Engineer: What surface of the target does the binder cover?

Analyst: The target is a BolA-like protein, and the site spans a helical face, the strands beside it and nearby loops. It mixes histidines and basic side chains with hydrophobic patches. All structures and binding outcomes here are predicted, not measured.

Engineer: The target sequence is MSSAAQGGPVELSIREKLTTLLSPSELMITNDSWKHRHHAPMRAQGGGSGETHFSVDVVSDTFKGKTTIQRHRMIHAALADEFAQGLHALSLKTKTEEEFQKATSA

The starting antibody Fv, numbered sequentially along each chain, is VH: QVQLRESGPGLVKPSQTLSLTCTVSGDSVSNPDVYWNWIRQRPGRGLEWIGYILDDGITNYNPSLRSRIAISLETAKNQLSLRLSSVSAADTAIYYCARAGHSDDGTTVFLYLDFWGQGTLVTVSS VL: DIQMTQSPSSLSASVGDRVTITCRASHNIYENLNWYQQKPGKAPKLLIYAADNLQSGVPSRFSGSGSRTDFTLTISSLQPEDFAAYYCQQSLSPFPTFGQGTRLEIK

In silico complex, binder last:
């Protein structure tokens, strides 16, 4: 299952909000929360106890002219509801298209 | 050159609201590149993060204390404040304000608490 | 939340000793780990940021290492002024959390 087709309500909300905010050319969202529930294989739904930790790689030219911390603050602000409702951690990698091309051609 | 200084009453009665102010010099609370934090240390215990506030007023609070915390800015005075409601003896602590600065390599941001106030002891007692 | 566990809780060592303090994160935090020193009666002071970057003004006998979940603070030759508590702190989440601290006492 890819992150684009399936995920819990928090992952879907992150995807929708970041797609609207950034119109990204690349968006990879990975739920890292399941790594921490070895004795409880089923994840909670609907409020996010099984959805507390995510990694996001995002490429968007909306980031042009913004420093890396400004990009992070944009995303954290856009996801304020999710943080209020149980999202604990978000690992971000943010690039413009130009930055993305440089990283892949190096 | 960045300096932070906490002030407020050292004694608060149970069930009342603890109110502290942090005065910043050498930087502005309107700085968009930093986070303004409150942290406390209860007797014999380690450090506990209370919350932060950003230049635009966005806050984030420790979930265990969230229902009792309010952090705000007074930009005209270059200050941030902490209110902690319904206090008990468990809230006796040294309270620090601290700035989180950052380092980045163009893709990854690293945050760290680079400047701290000297701390102020608040005792909750009848 | 991301839990940080320090080891040991306390230790005693002699001037000149090499001292190692470890910190383990409950989640992969990449390099988002800071170390602070707190001397008695004083505010914490940043020593190391982003796992292994020495803060300006911190003596070179301090160093940090590690990534992902396992991190180490090392003092290569202990000095009398290094008597203090040491805390690790993760900075990956918007809810920063600290280790419980390590008290370093000089014999």
């Amino acid at each position: 299952m890819s992150s684009a087709a399936q995920g819990g309500p928090v992952e879907l909300s992150i995807r929708e909000k970041l797609t609207t905010l950034l119109s990204p050319s690349e968006l990879m969202i990975t739920n890292d929360s399941w790594k921490h529930r070895h004795h409880a294989p089923m994840r909670a739904q609907g409020g996010g106890s099984g959805e507390t930790h995510f990694s996001v790689d995002v490429v968007s030219d909306t980031f042009k002219g913004k420093t890396t911390i400004q990009r992070h603050r944009m995303i954290h602000a856009a996801l304020a509801d999710e943080f209020a409702q149980g999202l604990h951690a978000l690992s971000l990698k943010t690039k413009t298209e130009e930055e993305f091309q440089k990283a892949t051609s190096a | 050159q960045v300096q932070l200084r906490e002030s407020g009453p050292g004694l608060v009665k149970p069930s009342q609201t603890l109110s502290l102010t942090c005065t910043v010099s050498g930087d502005s609370v309107s700085n968009p590149d930093v986070y303004w934090n409150w942290i406390r240390q209860r007797p014999g215990r380690g450090l506990e993060w209370i919350g932060y506030i950003l230049d635009d007023g966005i806050t984030n609070y420790n979930p265990s204390l969230r229902s009792r915390i309010a952090i705000s800015l007074e930009t005209a005075k270059n200050q941030l404040s902490l209110r902690l409601s319904s206090v008990s003896a468990a809230d006796t602590a040294i309270y620090y304000c601290a700035r989180a600065g950052h380092s980045d390599d163009g893709t990854t941001v690293f945050l760290y608490l680079d400047f701290w106030g000297q701390g102020t002891l608040v005792t909750v007692s009848s | 939340d991301i839990q940080m566990t320090q080891s040991p809780s306390s230790l005693s060592a002699s001037v000149g000793d090499r001292v190692t303090i470890t910190c383990r994160a409950s989640h992969n935090i990449y390099e988002n780990l800071n170390w602070y020193q707190q001397k008695p009666g004083k505010a914490p002071k940043l020593l190391i940021y982003a796992a292994d970057n020495l803060q300006s003004g911190v003596p070179s006998r301090f160093s940090g290492s590690g990534s992902r979940t396992d991190f180490t603070l090392t003092i290569s030759s202990l000095q009398p002024e290094d008597f203090a508590a040491y805390y690790c702190q993760q900075s990956l989440s918007p809810f920063p959390t600290f280790g419980q601290g390590t008290r370093l006492e000089i014999k």

The first mutant is light Y30G + L92A + F95I, in CDR-L1 and CDR-L3. Does it bind more tightly than the start?

Analyst: The start has no reliable pose, so the old residues have no assignable contacts. Predicted binding is essentially unchanged. Trimming these three side chains yields no reliable pose either, and the start remains the parent, our best design so far.

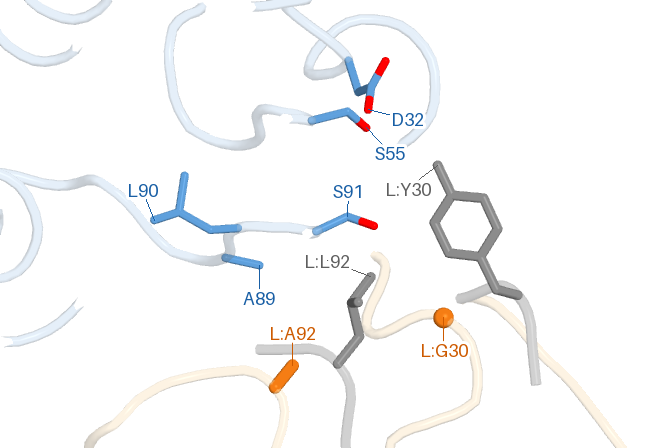
Light L92A and Y30G near target D32, S55 and A89 to S91, with old side chains gray, new ones orange and target residues blue. The close-ups each come from a single predicted structure, whose polar contacts are dashed; the description keeps to bonds found in a majority of the models.

Engineer: Say we make heavy T107S, in CDR-H3, with light N28T + Y30H, in CDR-L1, again with no known contacts. Gain, loss or no real change?

Analyst: A large predicted gain, and this becomes the parent. Heavy S107 lies against target K93 and K95 and hydrogen-bonds with target T94, including backbone to backbone. Light T28 touches target D32, and light H30 hydrogen-bonds to target S55. Serine's smaller size may let the loop settle against the strand, but the three substitutions share the credit.

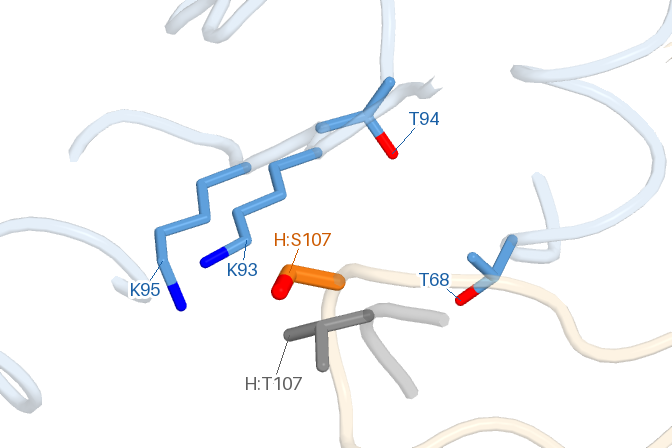
Heavy T107S with target T68, K93, T94 and K95.

Engineer: Heavy V109 nestles against target T68, I69 and H72, light H30 bonds to target S55, and light F95 rests on target H88. Does heavy V109T with light H30Y + F95W improve binding?

Analyst: No, predicted binding is far worse, and the pose becomes uncertain. Threonine puts a hydroxyl into a contact that probably favors nonpolar atoms, while both light substitutions add bulk. Any of them could be responsible.

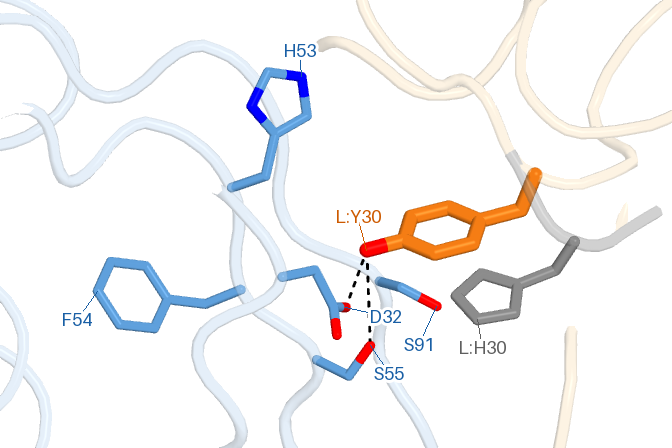
Light H30Y with target D32, H53, F54, S55 and S91.

Engineer: Heavy Y35, in CDR-H1, touches target I69, and light L92 covers target A89 and S91. Tell me what heavy Y35D with light L92G does to affinity.

Analyst: It lowers predicted affinity sharply, leaving no dependable pose. Aspartate is a poor partner for isoleucine, and glycine has no side chain to cover the strand, so lost packing is the likely cause.

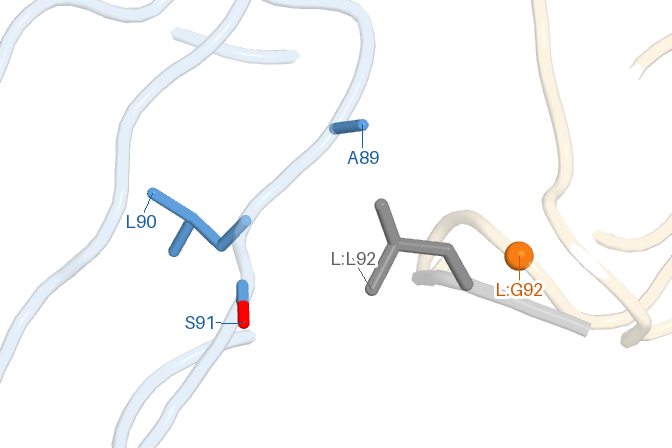
Light L92G with target A89, L90 and S91.

Engineer: Heavy S107 bonds to target T94 between the two lysines, and light T28 touches target D32. Does heavy S107P with light T28E gain or lose affinity?

Analyst: It loses a great deal in the prediction, along with any clear pose. Proline lacks an amide hydrogen and restricts the backbone, which could disrupt pairing with the strand. Glutamate may also be repelled by target D32.

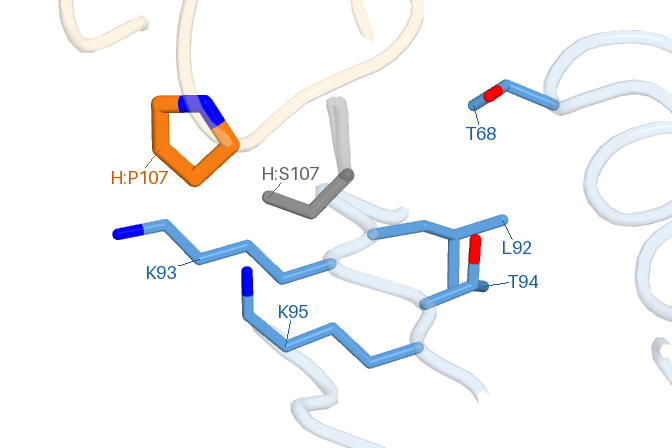
Heavy S107P laid onto the parent's pose, with target T68 and L92 to K95.

Engineer: In CDR-L3, light P94 sits on target F83 and light F95 on target H88. Would light P94G + F95Y tighten or loosen the grip?

Analyst: Loosen it, according to the model. Light Y95 keeps the contact with target H88, but light G94 only grazes target H76, F83 and H88. Proline's ring probably supplies useful packing and stiffness, though the added tyrosine hydroxyl could also contribute to the loss.

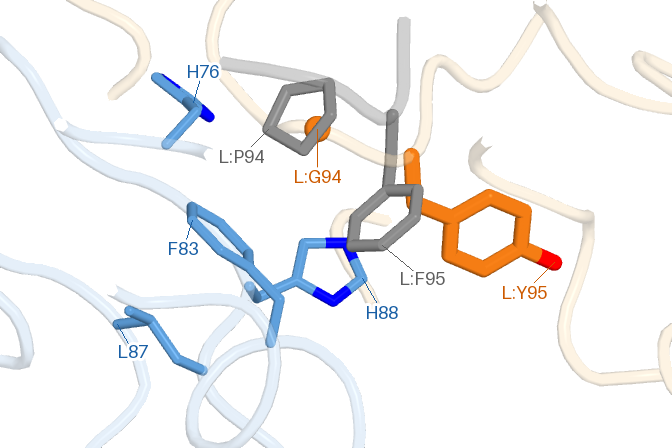
Light P94G and F95Y with target H76, F83, L87 and H88.

Engineer: Heavy L54, in CDR-H2, lies against target R73, and heavy D104, in CDR-H3, against target T68. Does heavy L54E + D104T bind more tightly than the parent?

Analyst: No, predicted binding is much weaker, with no trustworthy pose. Glutamate beside arginine looks attractive, but leucine may be serving the arginine's nonpolar stem, and heavy D55 already offers a negative charge next door. This pair alone cannot separate the two substitutions.

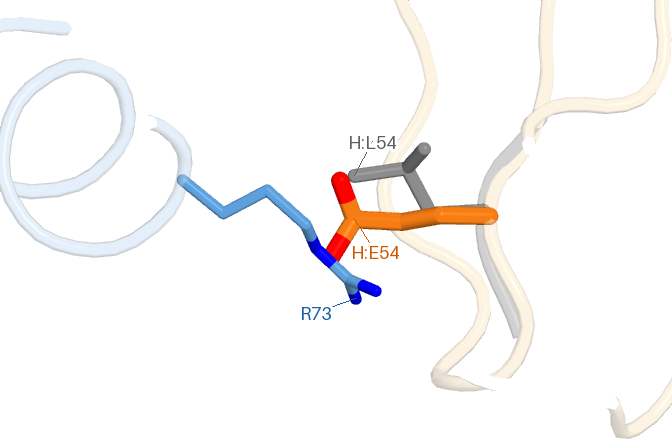
Heavy L54E laid onto the parent's pose, with target R73.

Engineer: Neither heavy I58, in CDR-H2, nor light I29, in CDR-L1, makes a steady target contact. Say we make heavy I58R with light I29V. Gain, loss or neither?

Analyst: A predicted gain, making this the new parent. Heavy R58 hydrogen-bonds to the backbone of target R73, while light V29 still has no steady contact. The new bond plausibly outweighs having two positive charges close together, although the valine could help indirectly.

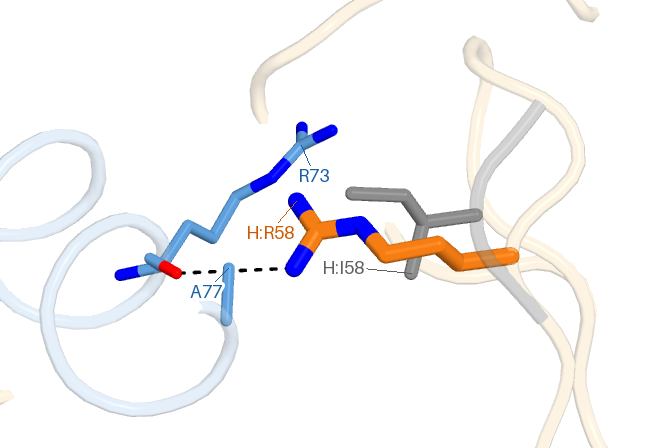
Heavy I58R with target R73 and A77.

Engineer: Heavy S107 lies along target K93 to K95, and light L92 on target A89 and S91. Does heavy S107L with light L92D improve binding?

Analyst: No, it makes predicted binding much worse, and no pose holds up. Leucine may be too large where the loop meets the strand, and aspartate puts a charge where a nonpolar side chain was packing.

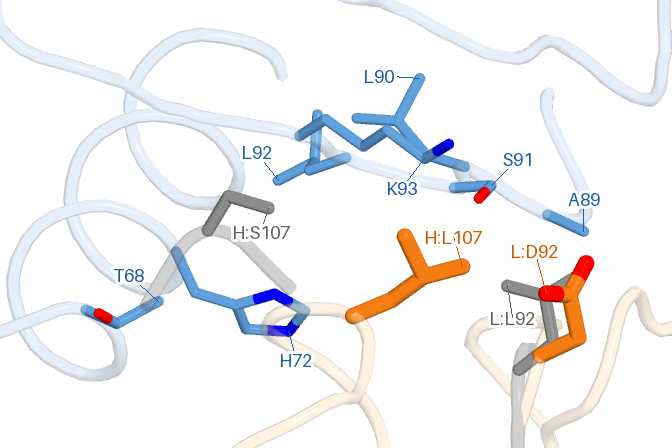
Heavy S107L and light L92D laid onto the parent's pose, with target T68, H72 and A89 to K93.

Engineer: Take those same two contacts, plus heavy Y35 on target I69. What does heavy Y35A + S107R with light L92V do to affinity?

Analyst: Predicted affinity falls steeply, and the placement becomes unreliable. Alanine and valine both shorten packing side chains, while arginine brings bulk and positive charge toward two target lysines. All three could hurt.

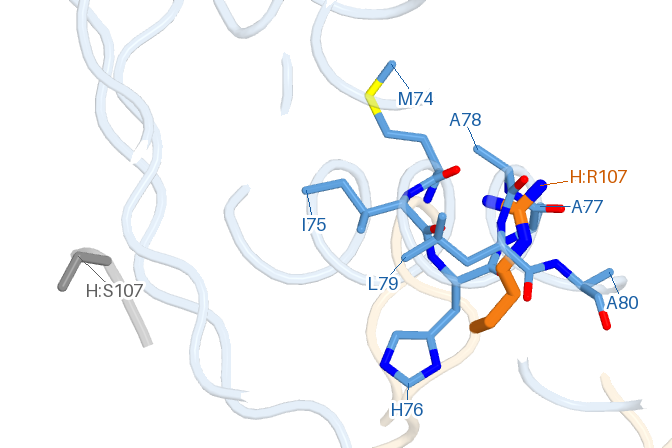
Heavy S107R laid onto the parent's pose, with target M74 to A80.

Engineer: Heavy H102, in CDR-H3, also touches target I69. With heavy S107 on its strand in the parent, does heavy H102I + S107R gain or lose affinity?

Analyst: It is predicted to lose heavily, with no settled pose. Isoleucine against isoleucine is chemically reasonable, so suspicion falls more on the arginine, though the histidine's shape may matter too.

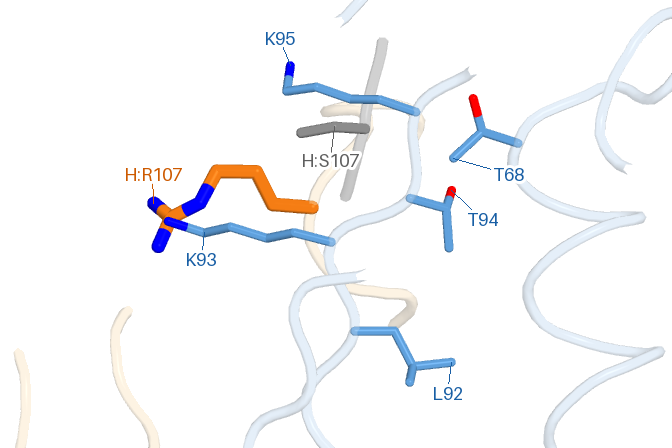
Heavy S107R laid onto the parent's pose, with target T68 and L92 to K95.

Engineer: Would heavy S107R with light H30K + F95L tighten or loosen the grip? The old residues meet target K93 to K95, S55 and H88, respectively.

Analyst: The model has it loosening greatly, again without a clear pose. Lysine may not reproduce the bond to target S55, and leucine gives up an aromatic ring. Heavy S107R now appears in three large losses, which implicates it, although it never appears alone.

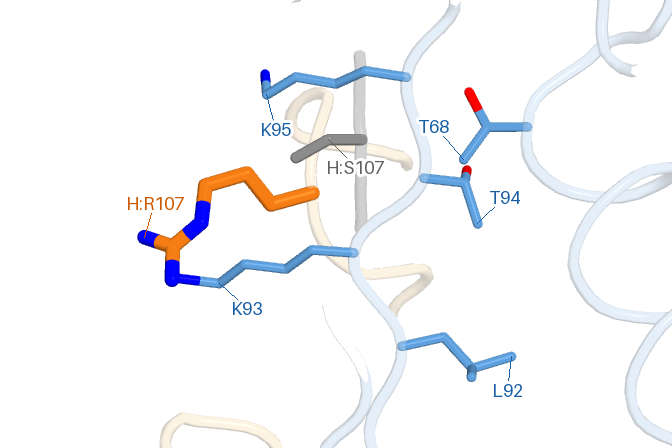
Heavy S107R laid onto the parent's pose, shown with target T68, L92, K93, T94 and K95.

Engineer: Heavy Y35 contacts target I69, and heavy L54 contacts target R73. Does heavy Y35I + L54W bind more tightly?

Analyst: No, predicted binding is weaker. Heavy W54 reaches both target I69 and R73, but heavy I35 has no steady contact. The tryptophan's wider reach may fail to compensate for the missing tyrosine, or its bulk may carry a cost of its own.

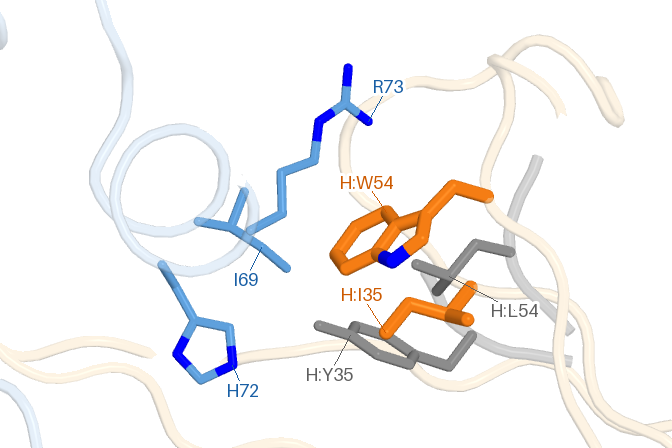
Heavy L54W and Y35I with target I69, H72 and R73.

Engineer: Heavy D104 touches target T68, while heavy G101 in CDR-H3 and light P96 in CDR-L3 have no steady contacts. Say we make heavy G101S + D104T with light P96A. Gain, loss or no real change?

Analyst: No real predicted change, so the parent stays. Heavy T104 keeps the contact with target T68, and the other two remain uninvolved. Threonine seems tolerated here, which points toward heavy L54E as the trouble in the earlier pair.

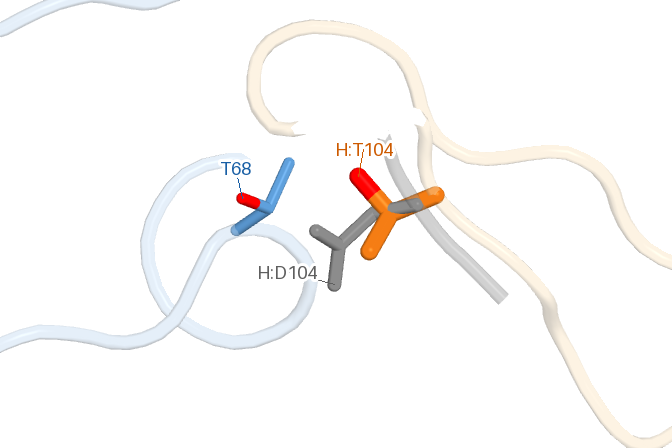
Heavy D104T with target T68.

Engineer: Heavy D55 forms a salt bridge with target R73, heavy R58 bonds to that residue's backbone, and light P94 sits on target F83. Does heavy D55S + R58I with light P94V improve binding?

Analyst: No, predicted binding is far worse. Both heavy positions lose their steady contacts. Light V94 still meets target F83 and adds a backbone bond with target H88. Elsewhere, heavy S107 gains a hydrogen bond to target K95, and light S93 touches target A89. These additions apparently cannot replace the polar hold on target R73.

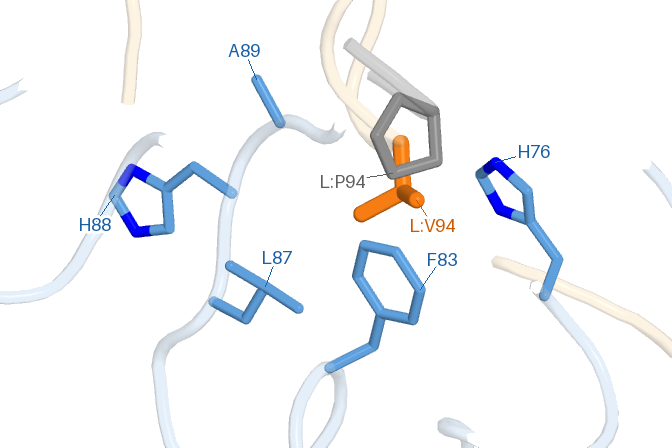
Light P94V with target H76, F83, L87, H88 and A89.

Engineer: Heavy D104 rests on target T68, and light N32, in CDR-L1, has no steady contact. What does heavy D104T with light N32H do to affinity?

Analyst: It raises predicted affinity, and both substitutions are kept. Heavy T104 still rests on target T68, and light H32 makes no steady contact. The contacts don't explain the gain, and neither substitution can claim it alone.

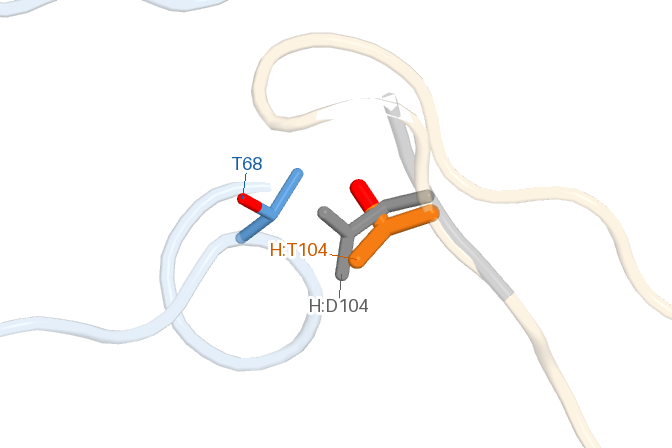
Heavy D104T beside target T68.

Engineer: Which design is best overall?

Analyst: That last mutant, which has a confidently modelled interface and is predicted to bind far better than the start. It carries heavy I58R + D104T + T107S and light N28T + I29V + Y30H + N32H.

Its sequence is VH: QVQLRESGPGLVKPSQTLSLTCTVSGDSVSNPDVYWNWIRQRPGRGLEWIGYILDDGRTNYNPSLRSRIAISLETAKNQLSLRLSSVSAADTAIYYCARAGHSTDGSTVFLYLDFWGQGTLVTVSS VL: DIQMTQSPSSLSASVGDRVTITCRASHTVHEHLNWYQQKPGKAPKLLIYAADNLQSGVPSRFSGSGSRTDFTLTISSLQPEDFAAYYCQQSLSPFPTFGQGTRLEIK

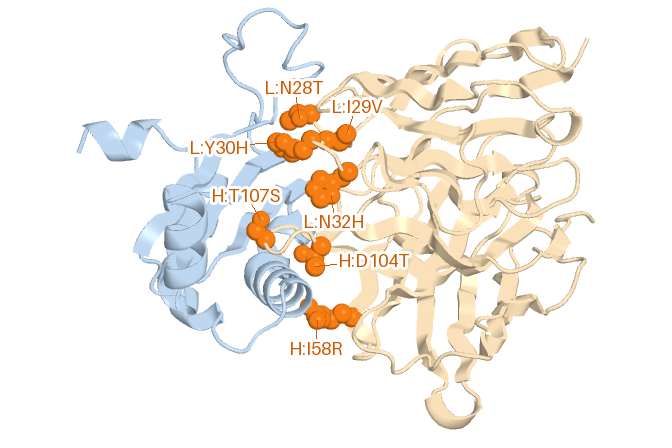
The final complex, with the target pale blue, the binder pale orange and side chains that differ from the start as orange spheres.

Engineer: So what does this target want from a binder?

Analyst: The predictions favor a small residue, serine, at heavy 107, pairing backbone to backbone with target T94, while heavy T108 bonds to the backbone of target L92. On the helix, they favor heavy V109, H102 and T104 packing around target T68, I69 and H72. Target R73 is best served by nonpolar heavy L54, acidic heavy D55 and heavy R58 reaching its backbone.

On the light chain, they favor leucine at 92 over target A89 and S91, proline at 94 against target H76 and F83, and phenylalanine at 95 on target H88. Light I2 and H27 cover target H53. Heavy Y35 and light H30 also seem worth keeping, though neither has a steady contact in the final model.

The predictions argue against proline or bulky side chains at heavy 107, acids in place of the packing residues at heavy 35, heavy 54 and light 92, and giving up the polar contacts to target R73. Every mutant combines substitutions, so these preferences remain inferences.